Q: The target is a DUF736 domain-containing protein: MSAIGKFQSAGAEIVGEIYTIDIQLQNVRLVREENPANDDAPSHRIYAGRAEIGAAWTKASRENRPYLSLKLDDPSFKAPIFATLFQDEPGEYTLVWSRSRT

The starting binder is an antibody Fv: VH: QVQLVESGGGVVRPGRSLRLSCAASGFTFSDYRINWVRQAPGKGLEWVAYISRSSNNIYYRDSVKGRFTISRDDSKNTLYLQMNSLRTEDTAVYYCARERVERSGLWDLIAGMDVWGLGTTVTVSS VL: DIVMTQSPLSLSVTPGEPASISCRSSQSLLDLNGMYTLDWYLQKPGHSPQLLIYLTSKRASGVPDRFSGSGSGTEYTLKISRVEAEDVGVYYCMQTVTNSYTFGQGTKLEIK

Predicted complex (target, then binder):
Amino acid sequence: MSAIGKFQSAGAEIVGEIYTIDIQLQNVRLVREENPANDDAPSHRIYAGRAEIGAAWTKASRENRPYLSLKLDDPSFKAPIFATLFQDEPGEYTLVWSRSRT
Amino acid sequence: QVQLVESGGGVVRPGRSLRLSCAASGFTFSDYRINWVRQAPGKGLEWVAYISRSSNNIYYRDSVKGRFTISRDDSKNTLYLQMNSLRTEDTAVYYCARERVERSGLWDLIAGMDVWGLGTTVTVSS
Amino acid sequence: DIVMTQSPLSLSVTPGEPASISCRSSQSLLDLNGMYTLDWYLQKPGHSPQLLIYLTSKRASGVPDRFSGSGSGTEYTLKISRVEAEDVGVYYCMQTVTNSYTFGQGTKLEIK
């Protein structure tokens, strides 16, 4: 599992950066979806500037710890990136990735 | 009994350095985010810095960035503040304070600074 | 940084009477959980600060129920239903919605 981003609370948004060899994004924002269409709809939209680069779903671990499951997908990417956002501490979050599936 | 005790204050000239310590007892130090907060004579409270439980996340007020370094040694239950290039405006009583955490919804939240030390006085005289 | 503005800056109160202190923020203190991360502290003369209220309205352990907090968005209020002599000191609000915490300038409460 690799840390590919670091995020922090910015009021009601989660804001941070994503860093891989090919992708270095600043000011990435996770914005809560206020009126989701159904229970399967994303809980958050993900932006880099004006670009919507993905979505996130609120999940719970087996131990009832919350996390966000992210799908990052943009025409400039070679493939979608699937990653998990965990809370390390109040206001602090780490985006992790692992090469283990689809 | 839960306690924080600051030490290392003193009188120094501008441009010099001091190192403050905050010794913790009566609780599991490694479970808490710890802050430095200062108060100039006759003035209000001013947050200085905090360090996360893992020491991976450190934040400073803008006026001390590059001059002050916060650190912790969990094996000694001690918080530190290394203060370099001191200025007269750094003159204050320095408190350490631990943060309480509470789950009030989906995410954990800061639930206030519930334990404070008595403070240590730093005087930077020209 | 979020600027926290308190009013009044000084307050004289007759014992047994109520007191009210306001705190205004330069931007919303709404967090990810839909809570407002605003604390109130009291610093009695010659003492370290002590926590009174956290998350806008929750009383810290050992704080009498004559202290109450309320607010949302950018406007917050601390109320003392019946001021007692031991309530003398300086009251501060503080936000933790960001990782750069800021205090209000303080409100000094005195007994008439």

How does it sit on the target?

A: All structures and effects described here are computed predictions, unverified by measurement. With each chain numbered sequentially, heavy-chain Trp107 lies against target Pro66, Tyr67, Leu68, Gln87 and Tyr93, with heavy-chain Leu106 alongside. Heavy-chain Arg33 forms a salt bridge with target Glu89, while light-chain Leu30 and Leu32 rest on target Ala12.

Q: How would binding shift with heavy-chain Tyr59 to Asn and Asp108 to Tyr, plus light-chain Leu30 to Ser?

A: It would likely weaken greatly. The parent sequence has hydrogen bonds from heavy-chain Tyr59 to target Gln8 and Glu92, which shorter Asn may not reach. No reliable pose emerges, and no mutation can be singled out.

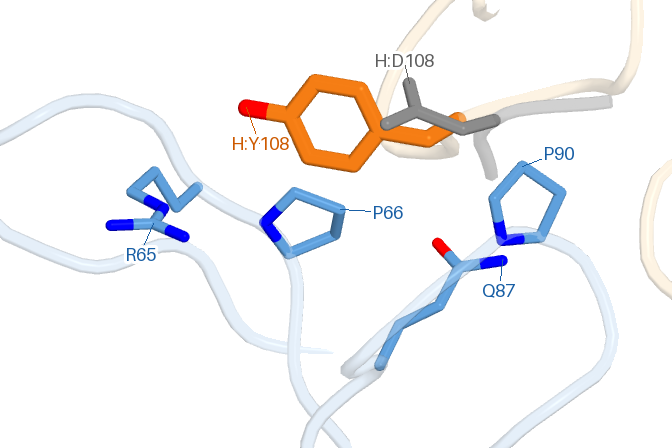
Heavy-chain Asp108 (gray) to Tyr (orange), near target Arg65, Gln87 and Pro90 (blue). Throughout, dashed lines are the polar contacts of just the one model drawn; the description keeps to bonds found in a majority of the models.

Q: Would heavy-chain Arg33 to Tyr with light-chain Leu30 to Gly help or hurt?

A: Hurt badly, by prediction. The variant removes the charge paired with target Glu89 and a side chain covering target Ala12, but its placement is too uncertain to say which matters.

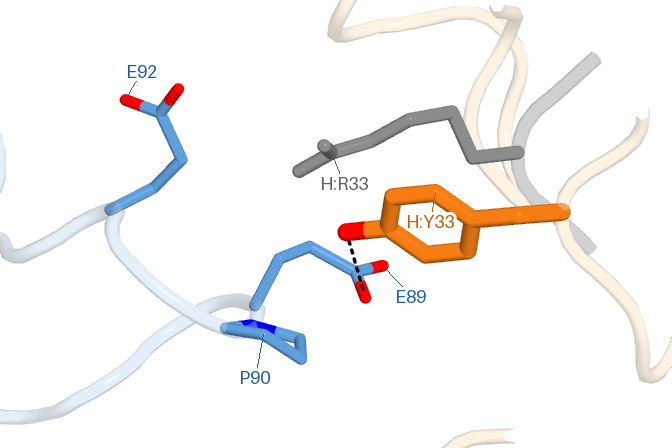
Heavy-chain Arg33 to Tyr, near target Glu89, Pro90 and Glu92.

Q: Is heavy-chain Leu106 to Trp with light-chain Asp31 to Leu likely to gain or lose affinity?

A: Likely to lose a great deal. Trp may be too bulky where Leu meets target Thr58 and Pro66, though without a dependable structure the light-chain mutation is equally suspect.

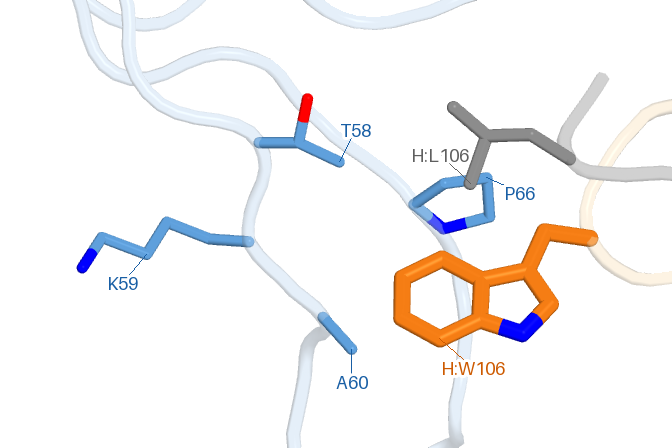
Heavy-chain Leu106 to Trp, overlaid on the parent pose near target Thr58 and Pro66.

Q: Does light-chain Leu32 to Ile improve binding, or is it a liability?

A: It improves predicted binding greatly, and this becomes the parent sequence. Leu touches target Ala12, Ile14 and Tyr93; Ile lies along target Ala12, Glu13 and Ile14, with a backbone hydrogen bond to target Gly11. Branching closer to the backbone may suit this stretch. Heavy-chain Trp107 also reaches target Ile14, although light-chain Leu30 loses its backbone bond.

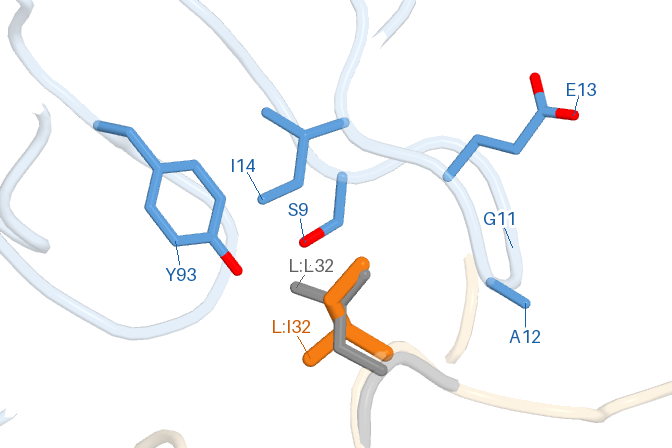
Light-chain Leu32 to Ile, beside target Gly11 through Ile14.

Q: What would heavy-chain Arg33 to Ser do to binding?

A: Probably little, so the parent sequence stays. The links to target Glu89 and Pro90 vanish, but heavy-chain Ser52 and Ser54 gain hydrogen bonds to that glutamate, perhaps compensating.

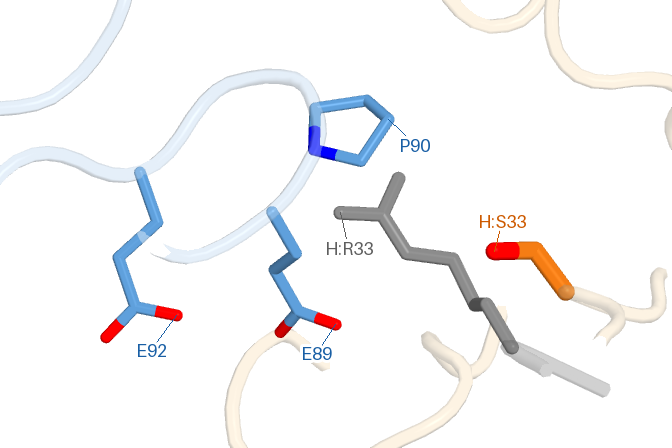
Heavy-chain Arg33 to Ser, near target Glu89 and Pro90.

Q: Would heavy-chain Ser52 to Arg, Leu106 to Asn and Asp108 to Asn help or hurt?

A: They are expected to hurt severely, leaving no trustworthy pose. Replacing the leucine on target Thr58 and Pro66 with polar Asn may cost hydrophobic contact, but the other mutations could contribute.

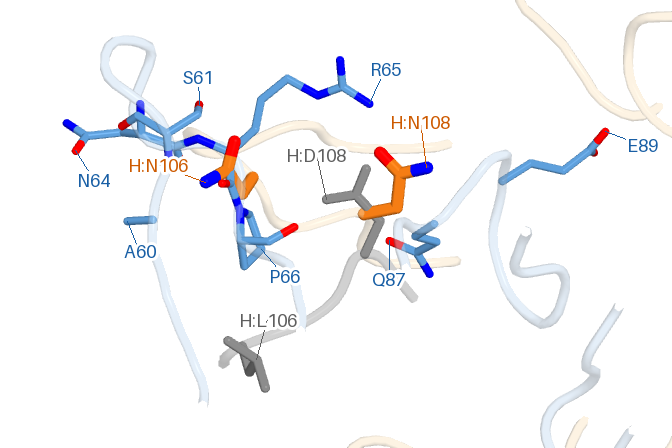
Heavy-chain Leu106 to Asn and Asp108 to Asn, overlaid on the parent pose near target Pro66 and Gln87.

Q: Should affinity rise or fall with heavy-chain Leu109 to Ile and light-chain Asn99 to His?

A: It likely rises, and both are carried forward. Asn only grazes target Gln8 and Glu92, whereas the broader His ring rests on target Gln8 and Gly91. Heavy-chain residue 109 hardly reaches target Pro90 either way, so His is the more plausible, though unisolated, cause.

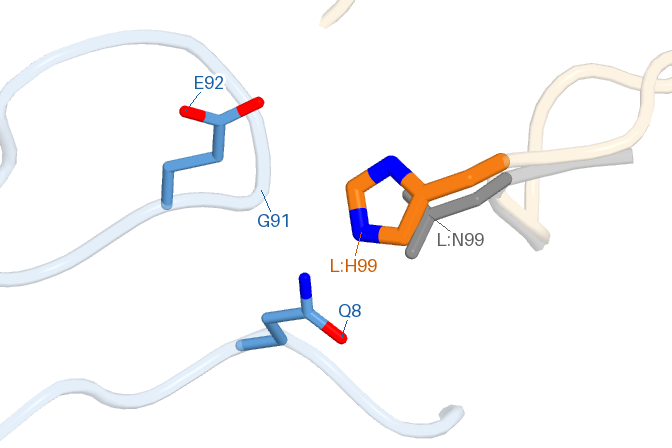
Light-chain Asn99 to His, near target Gln8, Gly91 and Glu92.

Q: Is heavy-chain Leu106 to Ile, with light-chain Ile32 to Ala and His99 to Asn, an improvement or a liability?

A: A predicted liability. Ala drops contact with target Ala12 and Glu13, Asn loses the ring's packing, and heavy-chain Ile106 trades target Pro66 for Leu68. Thinner light-chain coverage may be responsible.

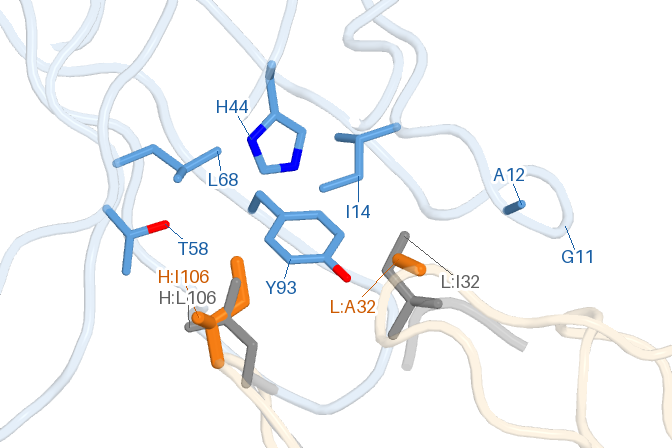
Light-chain Ile32 to Ala and heavy-chain Leu106 to Ile, near target Ile14, Thr58 and Leu68.

Q: How would binding respond to heavy-chain Ser54 to Ile and light-chain Asp31 to Asn?

A: It would probably not shift, and neither is kept. Ile bonds to target Glu89 only through its backbone, and Asn, like Asp, just brushes target Gly11 and Ala12.

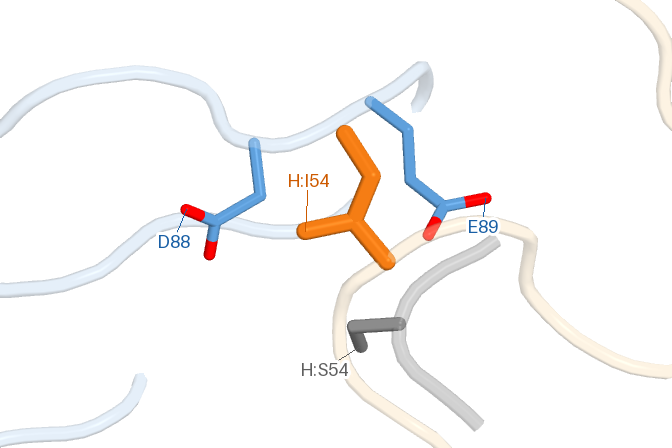
Heavy-chain Ser54 to Ile, near target Asp88 and Glu89.

Q: Would heavy-chain Ser54 to Asp help or hurt?

A: Neither, really, in the prediction, so Ser stays. Asp puts a negative charge near target Glu89, but this marginal position may leave room to avoid repulsion.

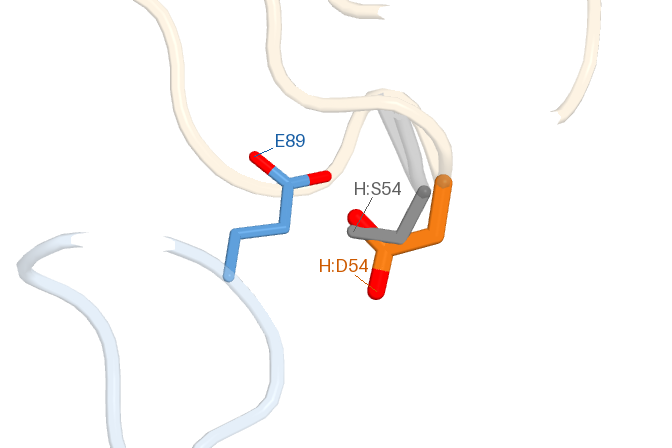
Heavy-chain Ser54 to Asp, beside target Glu89.

Q: Does heavy-chain Trp107 to Phe with light-chain Ile32 to Leu gain or lose affinity?

A: It likely loses heavily. The smaller ring keeps target Leu68, Gln87 and Tyr93 but releases Ile14, Pro66 and Tyr67. Leu also undoes an earlier large gain, so Phe's share is unclear.

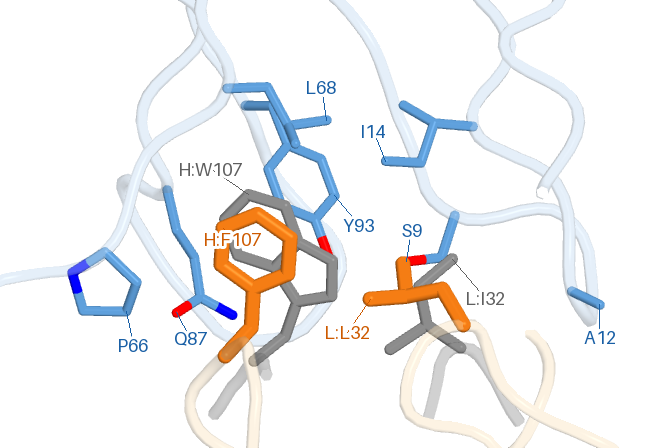
Heavy-chain Trp107 to Phe and light-chain Ile32 to Leu, around target Ile14, Leu68 and Tyr93.

Q: Do heavy-chain Asn57 to Tyr and Asp108 to Arg, with light-chain Ile32 to Val, improve binding?

A: They are modelled as neutral and are not retained. Tyr and Arg add hydrogen bonds around target Asp88, while Val keeps the bond to target Gly11 but shifts from target Ala12, Glu13 and Ile14 to Ser9. Gains and losses may cancel.

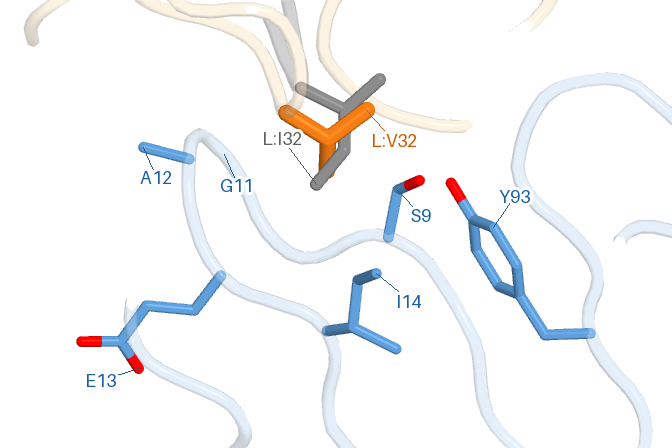
Light-chain Ile32 to Val, near target Ser9, Gly11 and Ile14.

Q: How would binding shift with light-chain Ile32 to Leu alone?

A: It would likely weaken sharply. Leu retains the bond to target Gly11 and exchanges target Glu13 for Ser9 and Tyr93, which hardly explains the loss. The effect may be indirect: heavy-chain Arg103 leaves target Pro66 and sits near the similarly charged target Arg65.

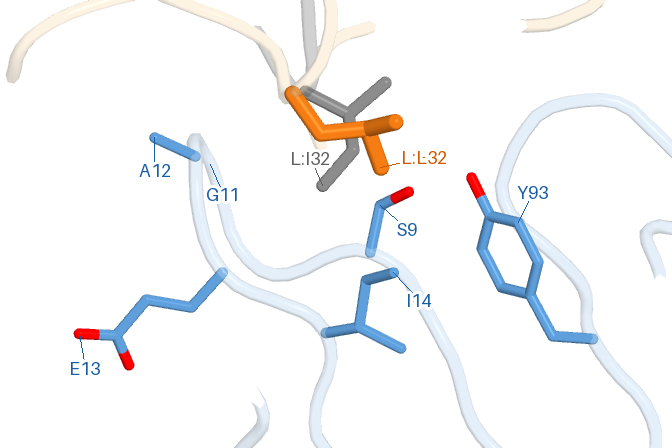
Light-chain Ile32 to Leu, near target Ser9, Glu13 and Tyr93.

Q: Would heavy-chain Arg103 to Lys, Leu106 to Ala and Trp107 to Phe help or hurt?

A: Probably hurt. Lys loses Arg's hold on target Asn64 and Pro66, Ala scarcely reaches that proline, and Phe gives up target Ile14 and Tyr67. Together, the smaller side chains seem to underfill this surface.

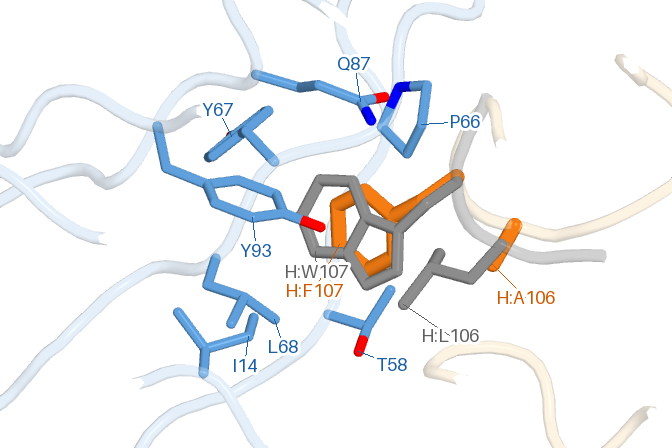
Heavy-chain Trp107 to Phe and Leu106 to Ala, near target Thr58, Pro66 and Tyr67.

Q: Is affinity gained or lost with heavy-chain Trp107 to Ser, plus light-chain Asp31 to Tyr and Ile32 to Phe?

A: A large loss is expected, with no convincing bound arrangement. Ser cannot replace Trp's broad surface, and the new rings may crowd the region around target Ala12.

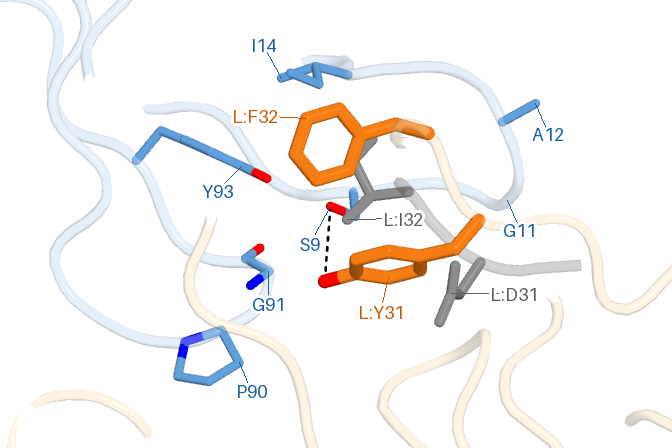
Light-chain Ile32 to Phe and Asp31 to Tyr, near target Gly11, Ala12 and Ile14.

Q: Is heavy-chain Arg53 to Asn with light-chain Asp31 to Arg a benefit or a liability?

A: A serious predicted liability. One mutation removes a positive side chain lying against target Glu89, and the other reverses a charge near target Gly11. The pose is unresolved, so the cause remains open.

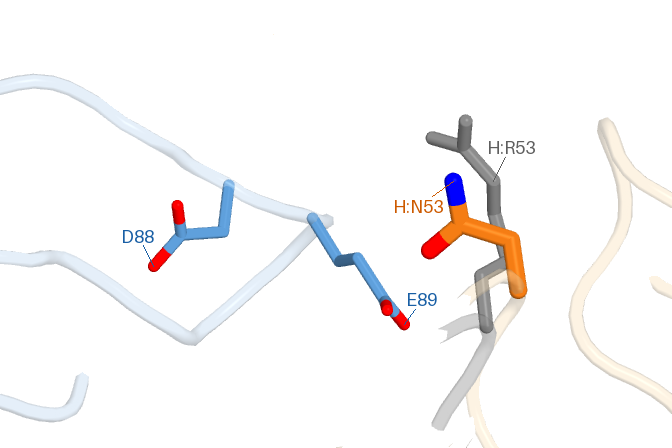
Heavy-chain Arg53 to Asn, overlaid on the parent pose near target Asp88 and Glu89.

Q: How would binding change with heavy-chain Asn57 to Phe and Trp107 to Leu, plus light-chain Ile32 to Leu?

A: It would likely become far weaker. Phe replaces hydrogen bonds to target Lys6 and Glu92 with packing, and heavy-chain Leu107 holds none of Trp's contacts. Light-chain Leu32 is already unfavorable alone, so the blame is hard to divide.

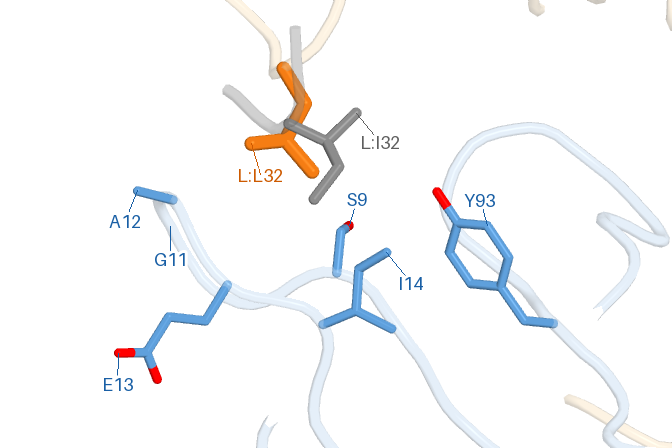
Light-chain Ile32 to Leu, near target Ser9, Ala12 and Ile14.

Q: Would heavy-chain Arg33 to Ile, Ser52 to Asp and Leu106 to Phe help or hurt?

A: Help, according to the prediction, and all are kept. Phe preserves Leu's contacts with target Thr58 and Pro66 and extends over Lys59, Tyr67 and Leu68. Ile trades Arg's salt bridges for nonpolar contact with target Pro90, while Asp lies against target Glu89 despite their like charges. Wider packing may outweigh the electrostatic cost, though no mutation is isolated.

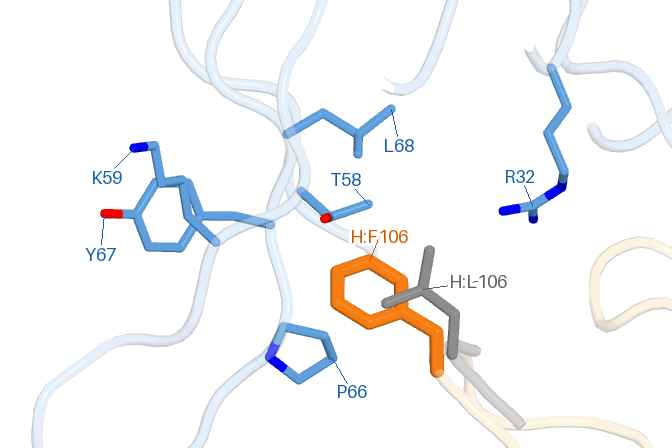
Heavy-chain Leu106 to Phe, near target Thr58, Lys59, Pro66, Tyr67 and Leu68.

Q: Which variant ranks best overall?

A: The one with heavy-chain Ile33, Asp52, Phe106 and Ile109 and light-chain Ile32 and His99. Its interface is confidently modelled, and its predicted binding is far better than the start's.

Its sequence is: VH: QVQLVESGGGVVRPGRSLRLSCAASGFTFSDYIINWVRQAPGKGLEWVAYIDRSSNNIYYRDSVKGRFTISRDDSKNTLYLQMNSLRTEDTAVYYCARERVERSGFWDIIAGMDVWGLGTTVTVSS VL: DIVMTQSPLSLSVTPGEPASISCRSSQSLLDINGMYTLDWYLQKPGHSPQLLIYLTSKRASGVPDRFSGSGSGTEYTLKISRVEAEDVGVYYCMQTVTHSYTFGQGTKLEIK

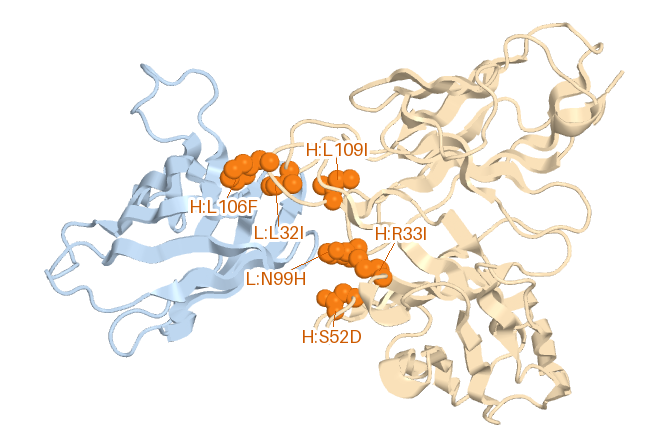
The final complex, with the target pale blue, the binder pale orange and side chains differing from the start as orange spheres.

Q: What does this target want from a binder?

A: The predictions most clearly favor Ile at light-chain 32, along target Gly11 through Ile14. From combined mutations, they also favor Trp at heavy-chain 107 and Phe at 106, covering the surface around target Pro66 and Leu68, and His at light-chain 99 against target Gly91. Heavy-chain Arg53 and Tyr59 seem worth keeping as polar partners for target Glu89 and Glu92, whereas heavy-chain 33 need not be charged and 54 tolerates varied side chains.

They argue most directly against Leu at light-chain 32. Shrinking heavy-chain Trp107, or putting small residues at light-chain 30 or bulky ones at 31, also accompanies weaker predicted binding, though always alongside other mutations.